Q: The target is bacterial protocatechuate 3,4-dioxygenase: MAELVGGFLMPHVPSIPTGGYGEEPWQKEASDKAFAHISKRVEELEADTVIIVGDDHYENFGPRCIPNCLIATGDVGVSAHAQTLGLTGDAIPNNEELAQHILETGYREGVDWAFAKSLDVDHSVAIPYHMSLKRLGVKAIPVYLNCVVAPLIRSRRAFEIGQSIGRAVESWDGVERVVVFGTGGISHWVGSPGMGFVNEEFDRKVLAMVEAGDIDGLIALPDEVILESAGNGALEIKNWLCAMGALPAGTTAETIAYEPIPTWITGCGFAELKPAA

The starting minibinder is: MTKEDFKQGLEWFYENAGFGNIVTAREELSQVIYDVEIESEEEFEELESLLEYVPRTMQKEALERLENGEDVGIPGDEEDIEKVKEALKKYLER

A: All structures and binding effects here are computed predictions, with no experimental measurement behind them.

Q: The first trial makes the binder replacements W12Y in helix 1 and A62K in helix 3. What happens?

A: The starting design has no reliable placement on the target, so neither old residue has contacts to describe. The predicted effect is negative. The variant's placement is also uncertain, leaving the result unexplained.

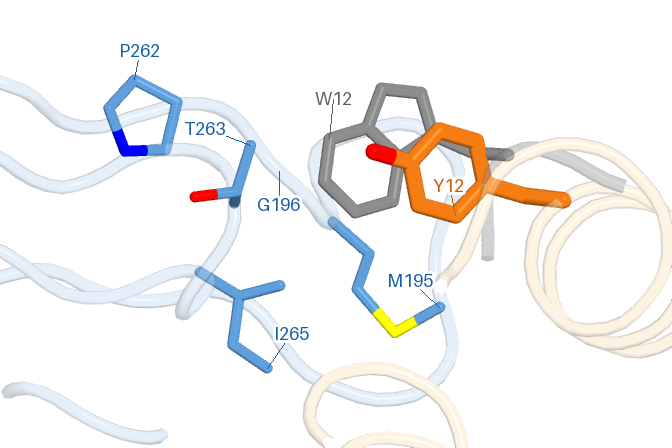
W12Y is shown with the old side chain gray, the new one orange, and target residues including M195, G196 and I265 blue. In every panel, a dashed line is a polar contact in that particular model; the description keeps to bonds found in a majority of the models.

Q: What about T24E, E27N and E28S, all in helix 2?

A: Their original partners are unknown. Predicted binding is weaker than for the starting design. The helix's negative charge is reduced and moved, but no dependable contacts link that to the outcome.

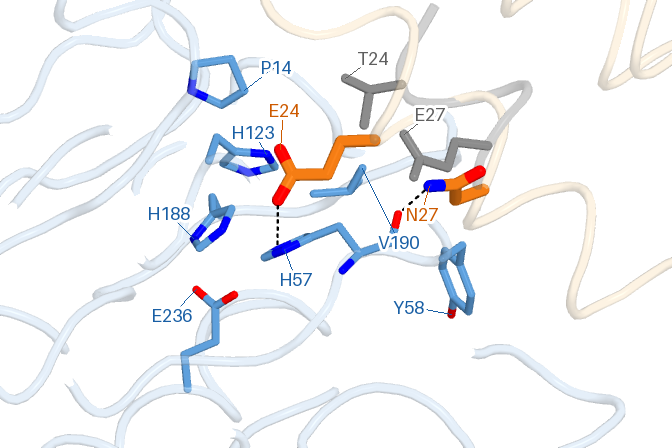
T24E and E27N appear with target P14, Y58 and H123, the old binder laid onto the new pose.

Q: How does A62G fare with L88Y in helix 4?

A: Neither old residue can be assigned a partner. The pair is predicted to impair binding. Glycine may loosen helix 3, though that is only an inference from general chemistry.

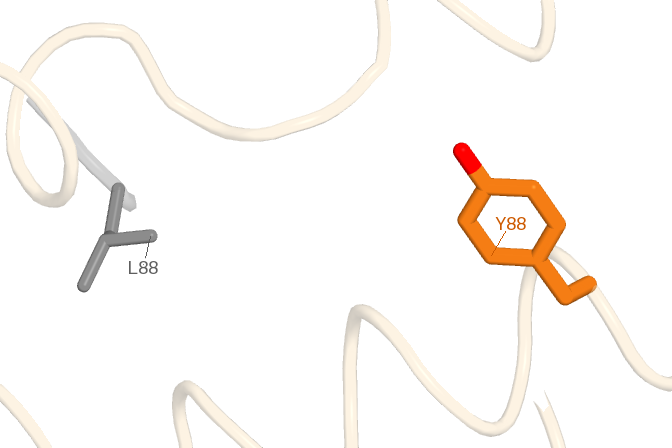
L88Y is shown with the old binder laid onto the new pose and no target residue close enough to draw.

Q: And F19I with E27I in helix 2?

A: The old contacts are again undefined. This variant is predicted to bind more weakly than the start. Its position on the target stays unresolved, so neither isoleucine can be singled out.

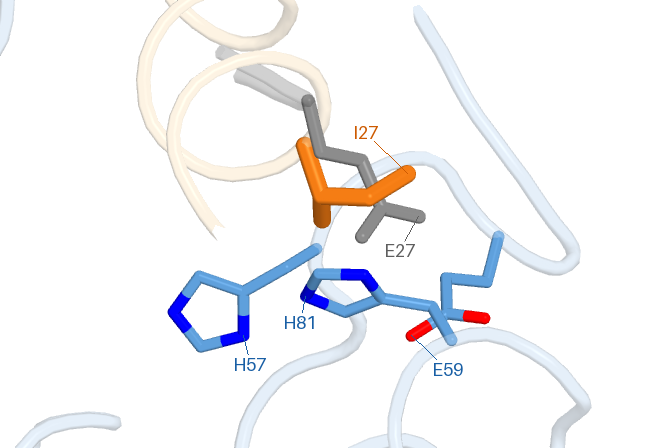
E27I is drawn with target H57, E59 and H81.

Q: What do A17N, in a loop, and Q31F, in helix 2, do?

A: There are no trustworthy contacts for A17 or Q31. Replacing them is predicted to destabilize the complex, so the start remains the best design so far. No clear binding mode emerges to explain why.

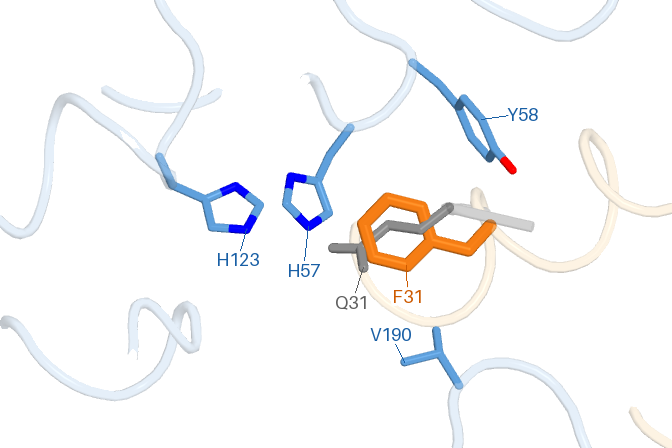
Q31F appears with target H57, Y58, H123 and V190, the old binder laid onto the new pose.

Q: Next come G18T in a loop, P55I in helix 3 and K83F in helix 4. What follows?

A: The old residues have no established partners. Predicted binding is stronger, and all three replacements are carried forward. The binder now has a defined position: its T18 hydrogen-bonds to target S15, and its F83 lies against target Q83, G86, L87 and T88. Binder I55 makes no consistent contact. A new hydroxyl and a broad aromatic surface plausibly anchor separate patches, although no replacement is tested alone.

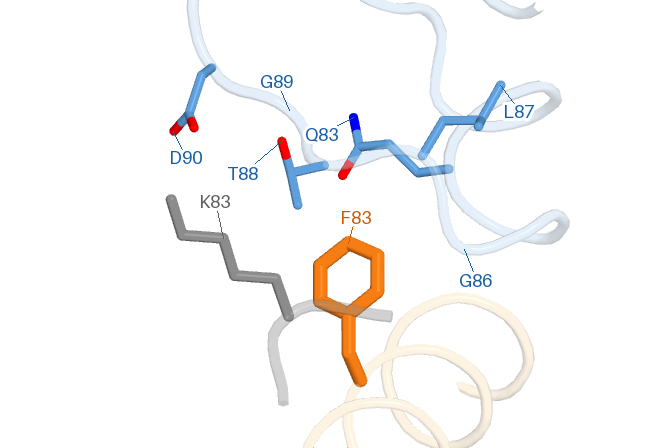
K83F is shown with target residues including Q83, G86, L87 and T88.

Q: On that design, what about E27N with R65K in helix 3?

A: Binder E27 rests against target Y58 and H81, near the like charge of target E59, while binder R65 hydrogen-bonds to target Y21. The pair has a negative predicted effect and is dropped. Placement becomes uncertain again. Any relief of charge repulsion may be outweighed by losing glutamate's reach or arginine's hydrogen bond.

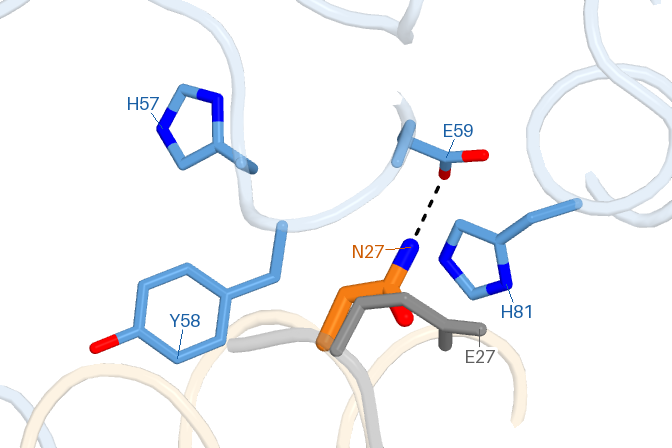
E27N is drawn with target H57, Y58, E59 and H81.

Q: What if E27N is paired with V23L, also in helix 2?

A: Binder V23 sits against target T84 and L85, and E27 meets target Y58 and H81. Predicted binding is weaker than for the best design so far. The binder again has no settled position. The shared E27N suggests that asparagine suits this site poorly, but the larger leucine could also interfere.

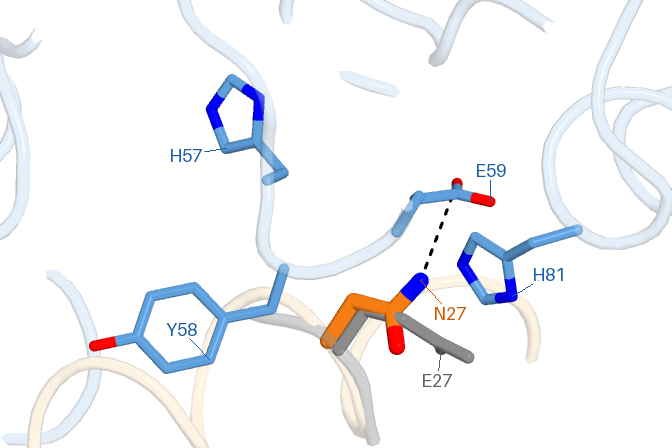
Target H57, Y58, E59 and H81 are shown around E27N.

Q: How about N21L in helix 2 with I38L in a loop?

A: Binder N21 only grazes target V13, P14, S15, T263, W264 and I265, while I38 has no lasting contact. The pair is predicted to improve binding, and both are kept. L21 nestles against target P14 and I265, whereas L38 remains unengaged. Binder E27 also gains a hydrogen bond to target H81 and contact with target E59. Leucine probably suits the nonpolar proline and isoleucine better than an amide does, though I38L may contribute indirectly.

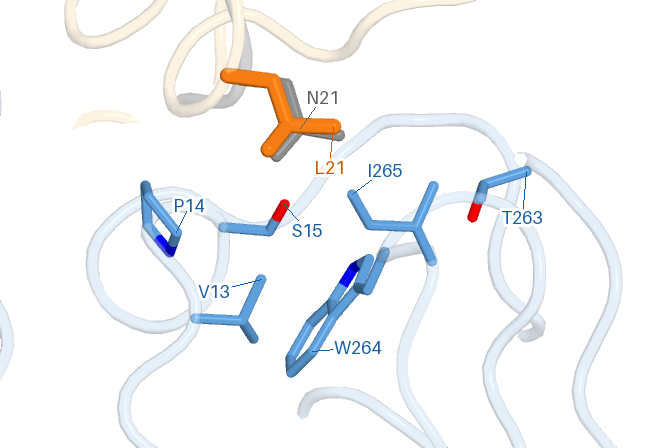
N21L appears with target residues including P14, S15, W264 and I265.

Q: What comes of G20D and V23L in helix 2?

A: Binder G20 lightly brushes target P14, T18 and L85, and V23 contacts target T84 and L85. The variant is predicted to bind far more weakly. D20 hydrogen-bonds to target S15 and touches target Y21, but L23 only skims target H81, T84 and L85. Meanwhile, binder T18 loses its bond to target S15, and L21 loses its packing against target P14. The added bulk may dislodge the helix, so that the new hydrogen bond costs existing interactions.

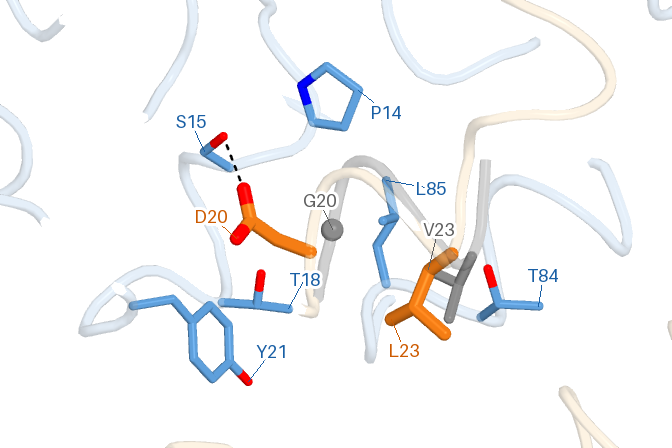
G20D and V23L are shown with target residues including S15, Y21, T84 and L85.

Q: And Q8M and W12V in helix 1, with G73Y in a loop?

A: Binder Q8 lies against target P193. W12 hydrogen-bonds to the backbone of target M195 and covers target M195, G196 and I265, while G73 grazes target P17, T18 and Y21. The predicted effect is strongly negative. No reliable arrangement survives. Valine lacks tryptophan's broad ring and side-chain hydrogen-bond donor, a likely cost, although the other replacements may matter too.

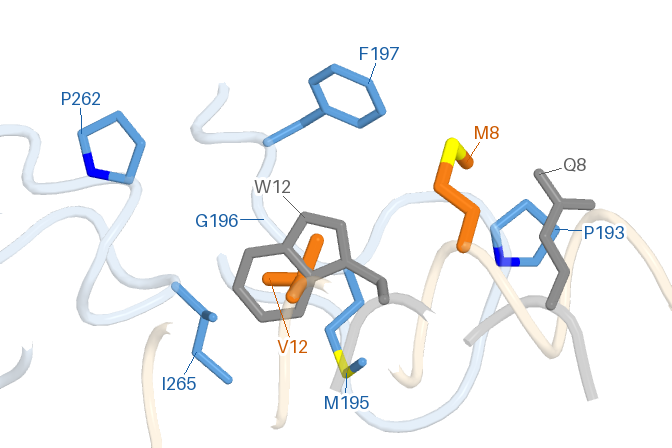
W12V and Q8M are drawn with target residues including P193, M195, G196 and I265.

Q: What does S30E in helix 2 do with V84T in helix 4?

A: Binder S30 contacts target Y58, and V84 just reaches target T84, L85 and G86. Predicted binding is essentially unchanged, and neither replacement is kept. E30 has no steady partner, while the new threonine retains valine's light contacts. Binder E27 loses contact with target E59, and binder Y34 with target Y58. These contacts may be dispensable, and threonine's similar shape probably lets it stand in for valine.

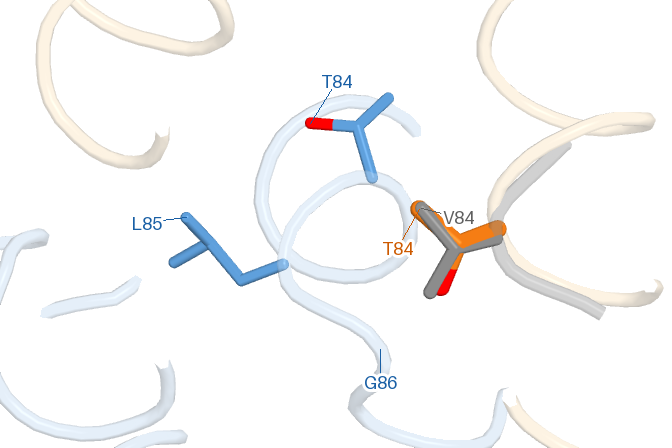
V84T appears with target T84, L85 and G86.

Q: How does W12Y fare alongside Y91A in helix 4?

A: Binder W12 spans target M195, G196 and I265 and makes its backbone hydrogen bond, while Y91 leans on target H81. The pair is predicted to destabilize the complex greatly. New contacts cannot be assigned. Both side chains shrink, which may remove support from two separate parts of the interface.

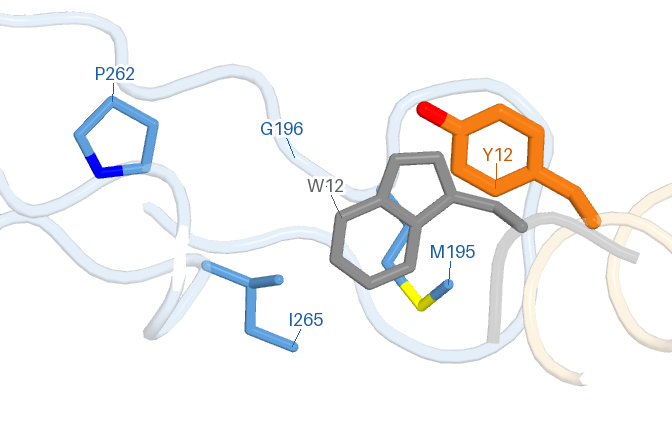
W12Y is shown with target M195, G196, P262 and I265.

Q: What about W12R, with Q31I and V32L in helix 2?

A: Binder W12 occupies the patch around target M195, Q31 meets target Y58 and V148, and V32 meets target V190 and G191. Predicted binding is much weaker. The binder loses its defined position. A flexible, charged arginine is probably a poor substitute for a flat ring on this largely nonpolar patch, but its effect cannot be separated from the helix 2 changes.

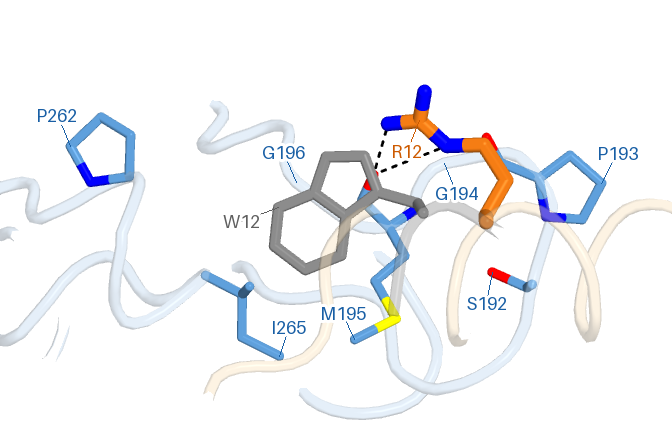
W12R is drawn with target residues including P193, M195, G196 and I265.

Q: And T24I in helix 2 with L88Q in helix 4?

A: Binder T24 fits against target P14 and L85, and L88 against target T84. These replacements are predicted to impair binding severely. The resulting placement is too uncertain to read. Isoleucine might crowd the space that threonine fills, or glutamine might weaken the nonpolar packing of helix 4.

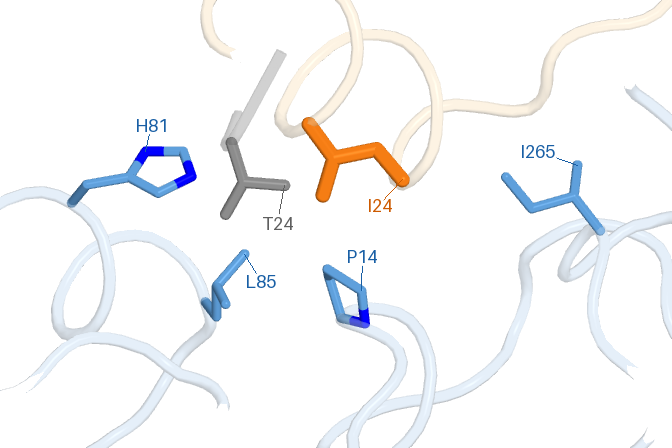
T24I appears with target P14, H81, L85 and I265.

Q: What happens with R56K and Q59R in helix 3?

A: Neither old residue touches the target consistently. The variant is predicted to bind far more tightly and becomes the best design so far. K56 remains unengaged, and R59 only brushes target H81. Elsewhere, binder T18, V23 and V84 gain packing against target S15, H81 and T84, respectively. Binder E27 loses contact with target E59, V32 loses target V190, and E28 loses a hydrogen bond to target H123. The binder may settle differently, but these contacts do not readily explain so large a gain.

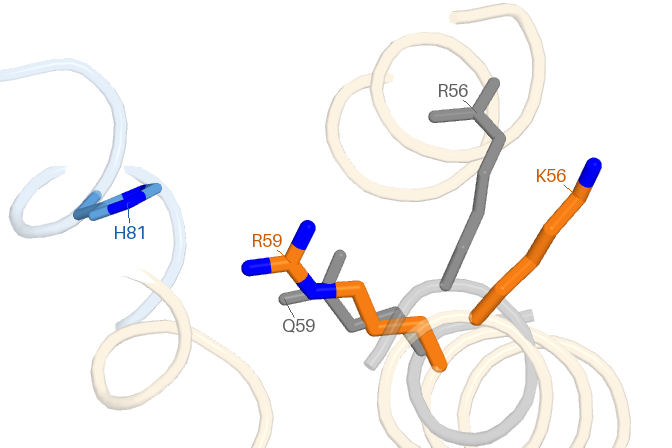
Q59R and R56K are shown with target H81.

Q: What about V32L together with R59Q, which restores that glutamine?

A: Binder V32 rests on target G191, and R59 lightly touches target H81. The predicted effect is strongly negative, so both are discarded. L32 contacts target V190 instead, and Q59 has no steady partner. Binder Q8, V23 and E27 lose target P193, H81 and Y58, respectively, while binder T18 gains target T263 and F19 gains target T18. The longer leucine may shift the binder, or the arginine may matter more than its light contact suggests.

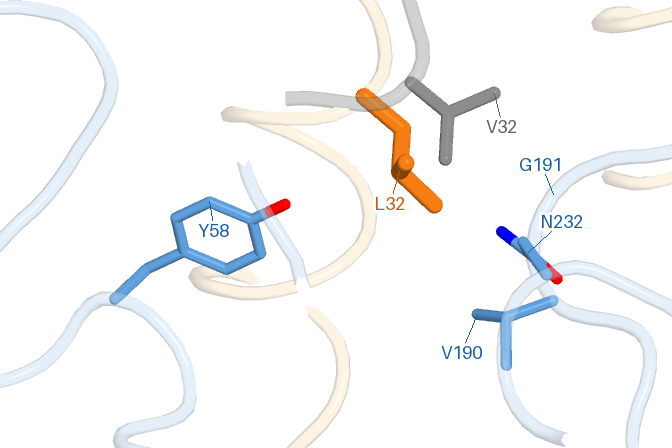
V32L is drawn with target Y58, V190, G191 and N232.

Q: Which design is best overall?

A: It carries G18T, N21L, I38L, P55I, R56K, Q59R and K83F. Its predicted binding is far stronger than the start's, with a confidently modelled interface.

Its sequence is: MTKEDFKQGLEWFYENATFGLIVTAREELSQVIYDVELESEEEFEELESLLEYVIKTMRKEALERLENGEDVGIPGDEEDIEFVKEALKKYLER

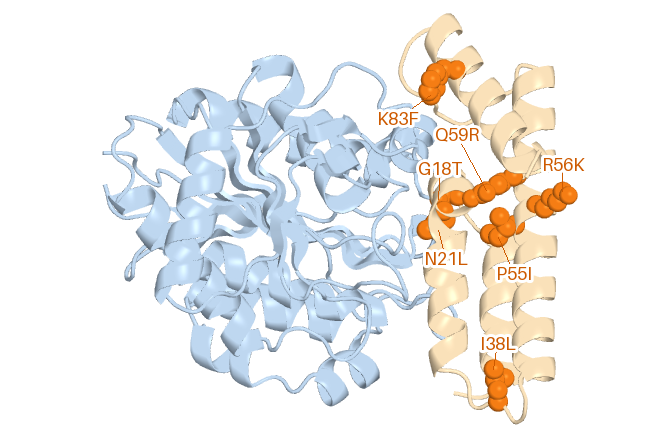
The whole final complex shows the target in pale blue, the binder in pale orange, and side chains that differ from the start as orange spheres.

Q: What does this target want from a binder?

A: The predictions favor tryptophan at binder position 12 over target M195, G196 and I265, supported by binder F13 on target M195 and binder D5 and Q8 on target P193. They also favor a small hydrogen-bonding residue, threonine, at 18 for target S15, and nonpolar leucine at 21 for target P14 and I265.

Helix 2 appears to need compact residues at several points: glycine at 20, valine at 23 against target H81, T84 and L85, threonine at 24 against target P14 and L85, and valine at 32 against target G191. Its longer polar E27 and Q31 reach target Y58, with E27 also hydrogen-bonding to target H81.

On helix 4, aromatic residues are favored: F83 lies on target Q83 and T88, and Y91 hydrogen-bonds to target H81 and T84. Binder D80 adds a hydrogen bond to target T88. In helix 3, K56 and R59 are favored as a pair despite little direct contact.

The predictions argue against replacing binder W12, enlarging positions 20, 23, 24 or 32, and shortening E27 or Y91. Since every trial combines replacements, these preferences for individual positions remain inferences.